Interviewer: The target is an immunity protein 35 domain-containing protein from Pseudonocardiaceae: MIRVYQPWPTPVRAACYTEPAVLPEIDAWVDRLREQGLVPPDVDFVIRDGGGGPVGVLDDHEGEHELHPAGFLVFGRGKLRVLDESAFFGQYHDPAREEI

The starting design is a 93-residue minibinder: RRRRLLEELRAIARGLKRSSPHPEAYEEDIQAVDELLDDIEGGRSGAVVHTFVPKPPPPNIAIRLIYKIIAAFSRNEDDEAEEYLERLRRELQ

Predicted complex (target, then binder):
């Protein structure tokens, strides 16, 4: 068994696009991560009008990644990612909601 | 009150790391916990950004309680965090 000692899952920080008012707060969070040197300086987050409401766009070296309602902007291991709701909860759980 | 509880939680987390047979194997994971506690102590936790952990939940109940306490503090639910910290103390006796 490769796990002879107790595992520590690596936590992530994430913000959910629950409503348009959250997008400026997510943008401010990305600004703080850049100021702290936790993401590369060329990583950017912008808010665009998508015609059906505002959309967040994470722009990194791999391209543009759209943050749509119910989606998550996820920070972990020095990297920002965009995951939709089902992909996010397929990989992560909220410890505050865990029954113990 | 909050500062004392966070100092205790940090000491518990570091103690669990030091007692593992290969503490360096989880160094990145333990550092991530320290960074979360630093953010909470610095008031950088917020209503929008929350802490999540990978599935599946760890089998060790003490580790699960640590993350639950962190999540409660990050949401400014300090009474709830203290209740889980009391449970964590009992688990470690």
């Amino acid at each position: 068994m490769i796990r002879v000692y107790q595992p520590w899952p690596t936590p992530v920080r994430a913000a959910c696009y629950t409503e348009p008012a959250v997008l400026p707060e997510i943008d401010a969070w990305v600004d703080r991560l850049r100021e702290q040197g936790l993401v590369p300086p060329d990583v950017d987050f912008v808010i665009r009008d998508g015609g059906g409401g505002p959309v967040g766009v994470l722009d990194d070296h791999e391209g543009e990644h759209e943050l749509h309602p119910a989606g998550f902007l996820v920070f972990g291991r020095g990297k920002l990612r965009v995951l939709d709701e089902s992909a996010f909860f397929g990989q992560y759980h909220d410890p505050a909601r865990e029954e113990i | 009150r909050r500062r004392r509880l966070l100092e205790e939680l940090r000491a518990i987390a570091r103690g669990l790391k030091r007692s593992s047979p290969h503490p360096e194997a989880y160094e990145e994971d333990i550092q991530a916990v320290d960074e979360l506690l630093d953010d909470i102590e610095g008031g950088r936790s917020g209503a929008v950004v929350h802490t999540f952990v990978p599935k599946p939940p760890p089998p060790n109940i003490a580790i699960r309680l640590i993350y639950k306490i962190i999540a409660a503090f990050s949401r400014n639910e300090d009474d709830e965090a203290e209740e889980y910290l009391e449970r964590l103390r009992r688990e470690l006796q």

Where do they meet?

Designer: A short binder strand pairs with the target's backbone at Val12 and Ala14, and the following loop runs along target residues Phe89 to His93. Binder helices cover the target's Trp8 to Pro11 and its tail, Asp94 to Ile100. All structures and binding outcomes here are computed predictions, not measurements.

Interviewer: The first candidate combines V49M and F52V. Binder Val49 touches target Arg13 and Trp29, while Phe52 sits against target Ala14, Phe88, His93 and Asp94. Would these mutations tighten or loosen the grip?

Designer: Loosen it greatly, the prediction says. Met49 keeps only Trp29. Val52 retains its backbone pairing but now touches target Val12, Phe88 and Tyr92. Valine may be too short for this pocket, though either mutation could be responsible.

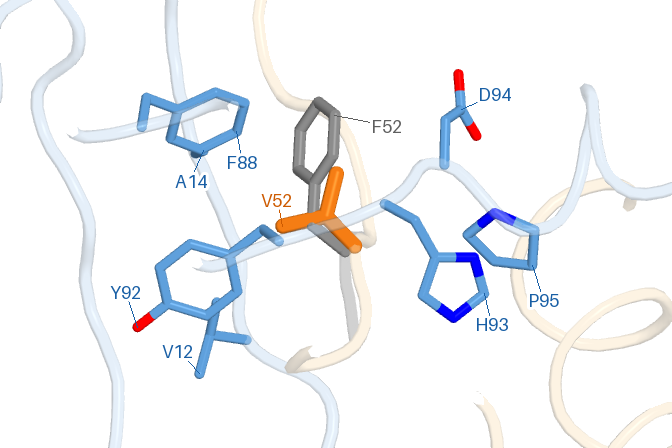
F52V beside target Ala14, Phe88, Tyr92 and His93, with the old side chain gray, the new one orange and target residues blue. Dashes in these pictures mark polar contacts in a single prediction; the text follows the consensus of the predictions, so the two can differ.

Interviewer: Binder Tyr67 lies against target Trp8, Pro9, Pro11 and Pro95, and hydrogen-bonds to Pro9's backbone. How does Y67G look?

Designer: Poor; predicted binding deteriorates. Glycine only grazes Pro95, and the binder shifts. Its flexibility probably unsettles the binder's third helix.

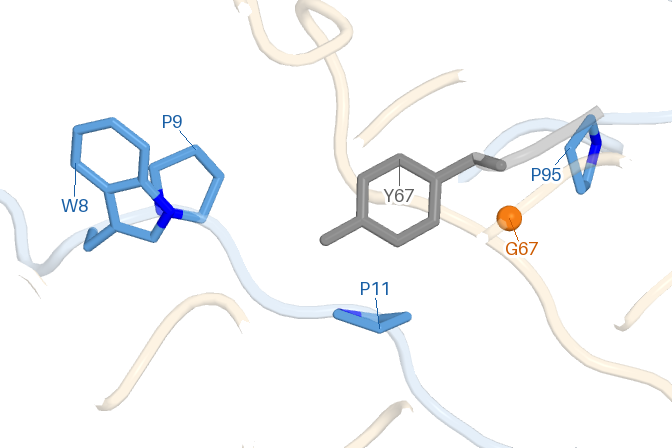
Y67G with target Trp8, Pro9, Pro11 and Pro95.

Interviewer: P56N changes a binder loop and A72L the third helix, neither at a steady contact. Gain, loss, or wash?

Designer: A predicted gain, making this the best design so far. Leu72 reaches target Ala96, while Asn56 finds no lasting partner. The added hydrophobic contact may explain it, but the mutations come together.

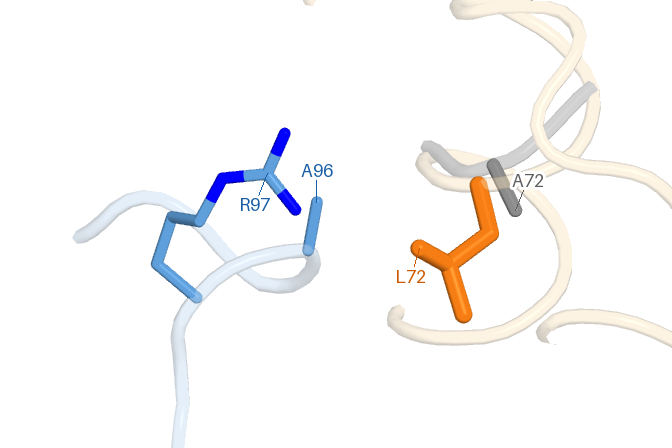
A72L near target Ala96 and Arg97.

Interviewer: On that design come T51L and R89K. The binder's strand residue Thr51 skims target Pro11, Val12, Asp94 and Pro95; its fourth-helix Arg89 has no regular contact. Is this worth pursuing?

Designer: Not for binding, which is predicted to stay about level. Leu51 settles against Pro11 and Lys89 stays unengaged. Neither is kept.

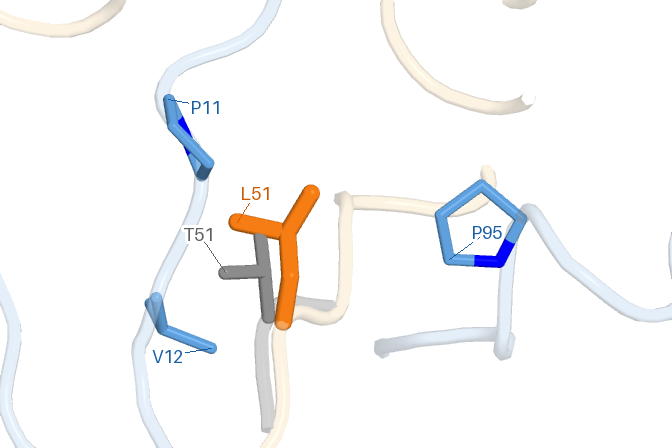
T51L with target Pro11, Val12 and Pro95.

Interviewer: Now T51L comes with K68I. Binder Lys68, in the third helix, touches target Pro95 and Ile100 and hydrogen-bonds to the backbone of Ala96 and Glu98. What does the pair do to affinity?

Designer: Reduces it sharply, as modelled. Leu51 again meets Pro11. Ile68 rests against Pro95, Glu98 and Ile100, but the hydrogen bonds disappear. Since T51L looks harmless in the previous pairing, losing lysine's amino group is the likely cause.

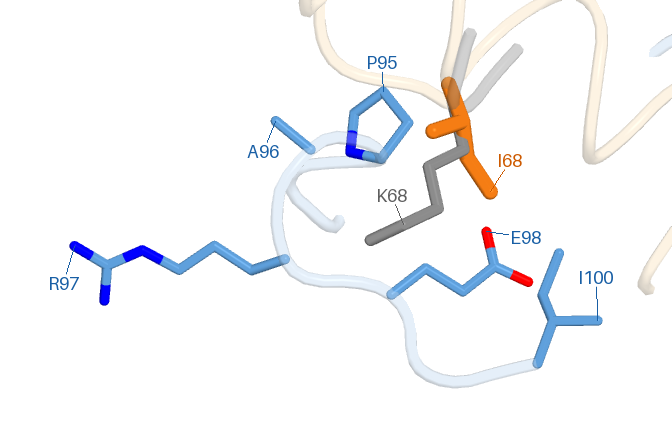
K68I with target Pro95, Ala96, Glu98 and Ile100.

Interviewer: Just before the binder's strand, Val48 touches target Val22 and Glu25, and Val49 touches target Arg13 and Trp29. Would V48K with V49P tighten or loosen the grip?

Designer: Loosen it considerably, by prediction. Lys48 holds no contact, Pro49 meets target Arg13, Ala14 and Trp29, and the binder repositions. Lost packing at 48 or proline's constrained backbone could disturb the approach to the strand.

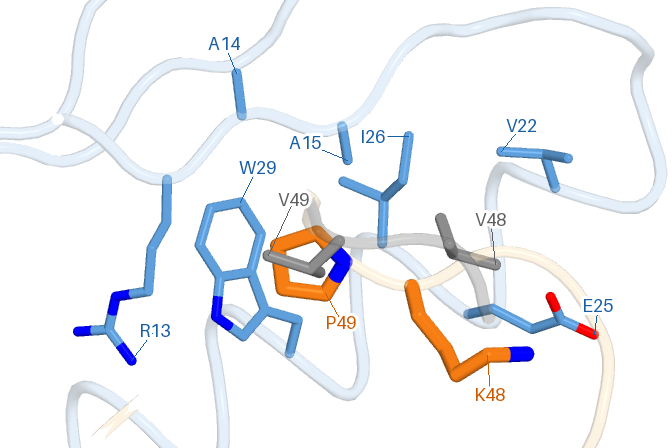
V48K and V49P with target Arg13, Val22, Glu25 and Trp29.

Interviewer: In the binder's second helix, Tyr26 touches target Tyr5, while Asp29 touches target Trp8 and hydrogen-bonds to its backbone. How do Y26S and D29N look?

Designer: Unremarkable, with computed binding about unchanged. Ser26 lets go of Tyr5, and Asn29 stays against Trp8 without the hydrogen bond. Those lost interactions seem dispensable, but the mutations are not kept.

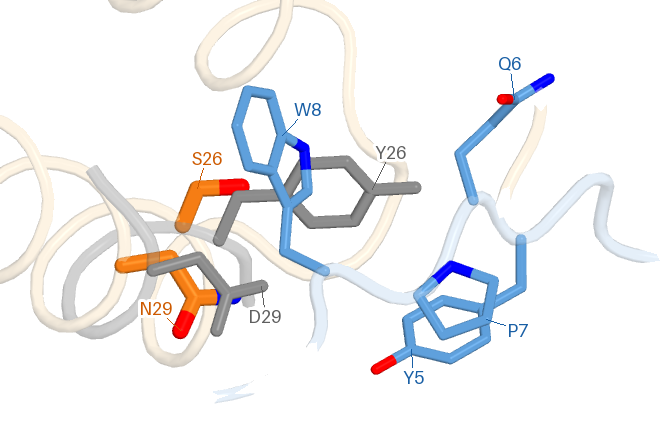
Y26S and D29N with target Tyr5 through Trp8.

Interviewer: Binder Ile40, in the same helix, has no consistent target contact. Quick check on I40V: gain, loss, or wash?

Designer: A predicted loss. Val40 is also off the interface, so direct contacts don't explain it. Contacts around target Trp8 and Pro11 rearrange, perhaps because the binder's internal packing changes.

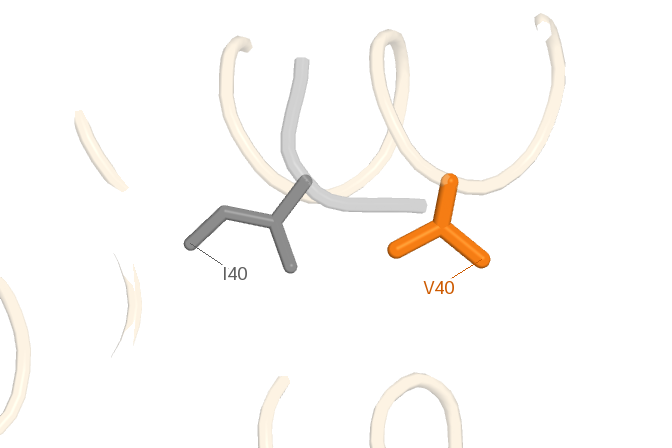
I40V, with the old binder laid onto the new pose and no target residue close enough to draw.

Interviewer: The binder's fourth-helix Arg87 leans on target Ile100 and hydrogen-bonds to its backbone. Is R87E worth pursuing?

Designer: No, it is expected to bind worse. Glu87 loses both interactions. Ile100 ends the target chain shown, and its backbone oxygens probably suit a positive hydrogen-bond donor better than an acid.

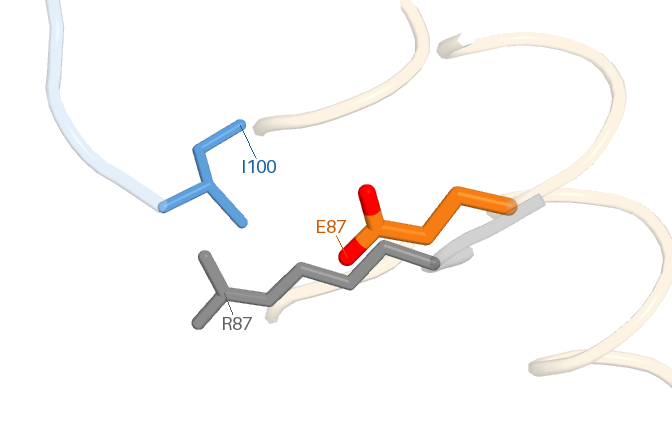
R87E with target Ile100.

Interviewer: Binder Ala32, in the second helix, touches target Pro11, and binder loop residue Glu77 forms a salt bridge with target Arg97. What do A32G and E77G do to affinity?

Designer: Reduce it, in the prediction. Neither glycine holds on to the target. Lost contacts and extra flexibility could both contribute.

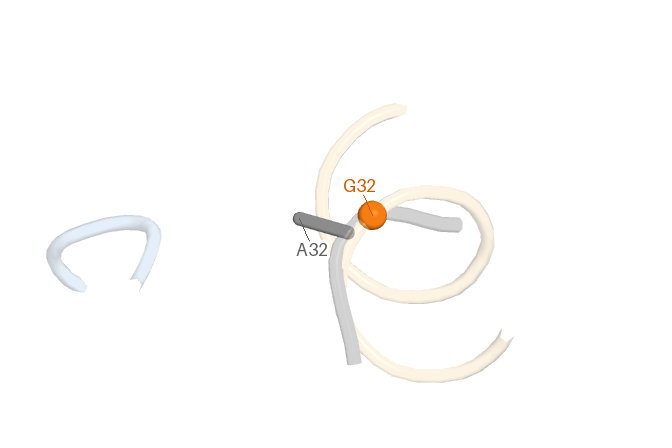
A32G, with the old binder overlaid on the new pose and no target residue within drawing range.

Interviewer: Would E77W alone, replacing that same salt-bridging glutamate, tighten or loosen the grip?

Designer: Loosen it, as computed. Trp77 merely brushes target Ala96. Both candidates that remove the bridge to Arg97 fare worse, suggesting that the charge is useful here.

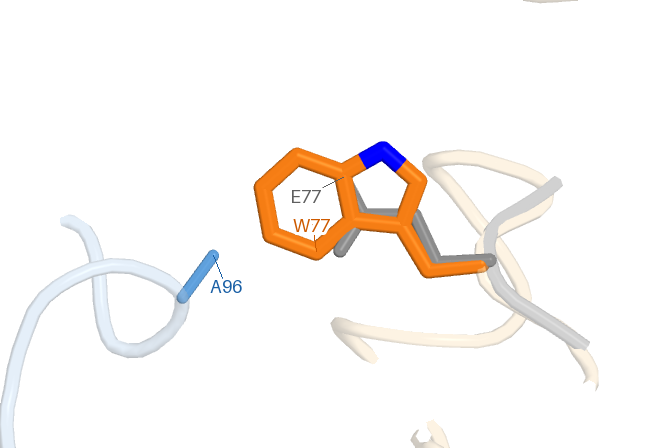
E77W near target Ala96, with the old binder laid onto the new pose.

Interviewer: Next is R14E with T51L. Binder Arg14, in the first helix, has no stable target contact, and Thr51 still only skims the surface around target Pro11. How does this look?

Designer: Promising: predicted binding improves, and this becomes the best design so far. Leu51 meets Pro11, Glu14 stays off the target, and target Trp8 trades binder Leu16 and Asp29 for His22 and Ala25. T51L gives no gain alongside R89K, so the charge reversal may help indirectly, alone or together with leucine.

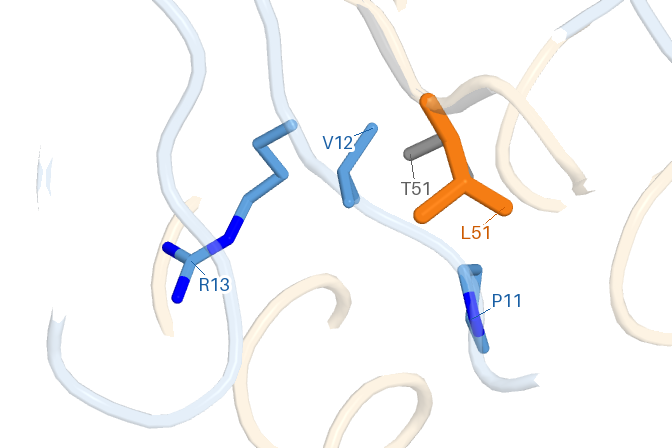
T51L with target Pro11, Val12 and Arg13.

Interviewer: In this design, binder Tyr67 touches target Pro11 and Pro95. Y67N: gain, loss, or wash?

Designer: A modelled gain, and it is carried forward. Asn67 keeps only Pro95, while binder Arg64 picks up target Ile100. The contacts don't clearly explain the improvement. The ring appears unnecessary in this setting, and asparagine may support the helix better than glycine does.

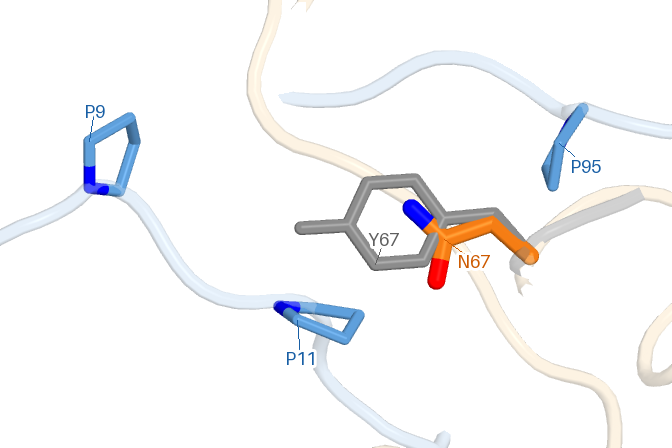
Y67N with target Pro9, Pro11 and Pro95.

Interviewer: Binder Asn56 just grazes target Pro9. Is N56P, restoring the original loop residue, worth pursuing?

Designer: Not for binding; the prediction hardly moves, so asparagine stays. Proline grazes Pro9 too. That points to A72L as the likelier source of the earlier paired gain.

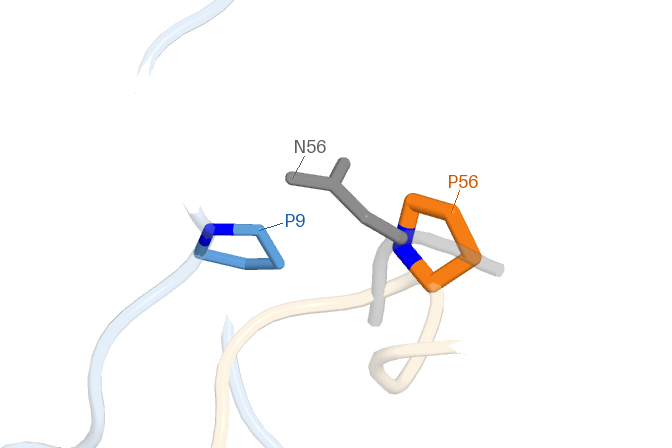
N56P near target Pro9.

Interviewer: Next door, binder Lys55 hydrogen-bonds to the backbone of target Phe89 and Gln91 and lies along Gly90 to Tyr92. What does K55R do to affinity?

Designer: Leaves predicted affinity about where it is, and lysine stays. Arginine loses the Gly90 contact but preserves the hydrogen bonds, so either long, positive side chain seems to serve.

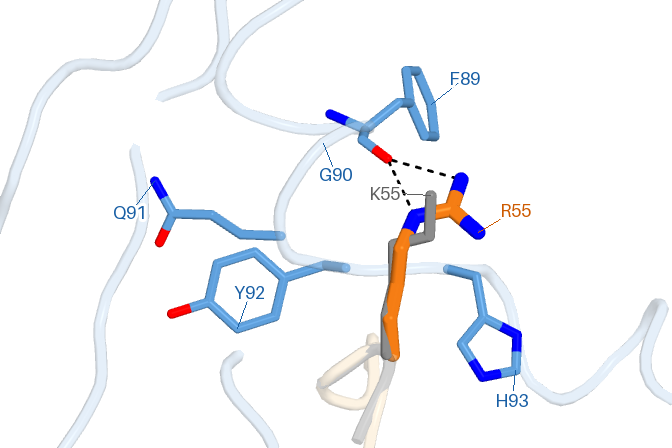
K55R with target Phe89 through His93.

Interviewer: Binder Leu51 touches target Pro11, and binder Asn67 touches target Pro95. Would L51Y with N67Y tighten or loosen the grip?

Designer: Neither, likely, going by the prediction, so they are not kept. Tyr51 spreads across target Pro11, Val12 and Arg13, and Tyr67 regains Pro11, but binder Arg64 and Arg87 lose interactions with target Ile100. Opposing effects may cancel.

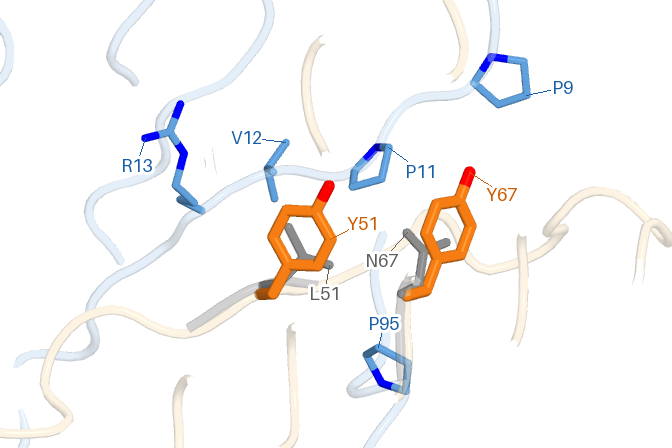
L51Y and N67Y with target Pro11, Val12, Arg13 and Pro95.

Interviewer: Binder Phe52 still sits among target Ala14, Phe88, His93 and Asp94, while the binder's third-helix Ile61 scarcely reaches target Ile100. How do F52M and I61L look?

Designer: Unremarkable, with expected binding much the same, and neither is adopted. Met52 keeps the backbone pairing and the contacts with Phe88 and Asp94; Leu61 remains marginal. Methionine may be long enough to fill space that valine cannot.

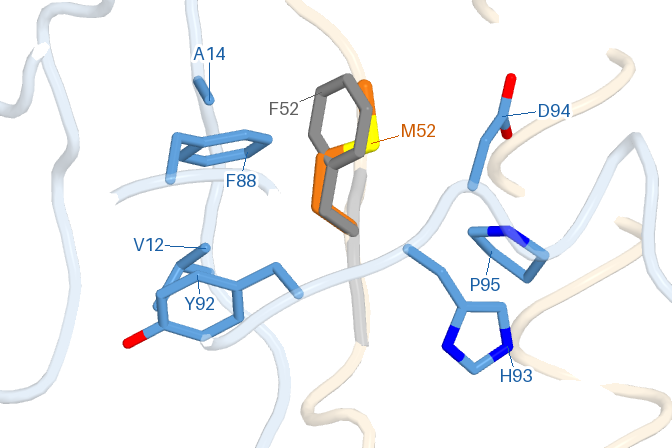
F52M with target Val12, Ala14, Phe88, His93 and Asp94.

Interviewer: Which design comes out best overall?

Designer: The one carrying R14E, T51L, P56N, Y67N and A72L. It is predicted to bind far better than the start, with a confidently modelled interface: RRRRLLEELRAIAEGLKRSSPHPEAYEEDIQAVDELLDDIEGGRSGAVVHLFVPKNPPPNIAIRLINKIIALFSRNEDDEAEEYLERLRRELQ

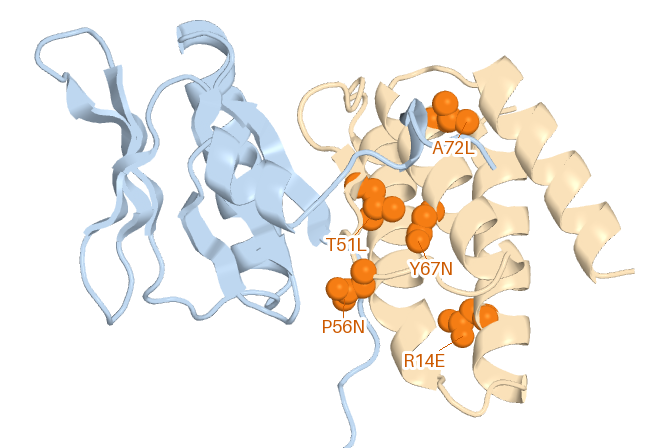
The final complex, with the target pale blue, the binder pale orange and side chains that differ from the start as orange spheres.

Interviewer: What does this target want from a binder?

Designer: The predictions favor a strand pairing with target Val12 and Ala14, with a sizeable hydrophobic side chain, phenylalanine or methionine, at binder position 52. Valines at 48 and 49 suit its approach, leucine fits at 51, and lysine or arginine serves at 55.

Along the target's tail, they favor binder Lys68 and Arg87 donating hydrogen bonds to the backbone, and probably leucine at 72 and glutamate at 77. Asparagine is preferred to tyrosine at 67 in the final setting. Away from the interface, they favor keeping binder Ile40, and Glu14 may help.

They argue against glycine in the contacting helices, an acid at 87, and, most likely, a short side chain at 52 or a purely hydrophobic one at 68.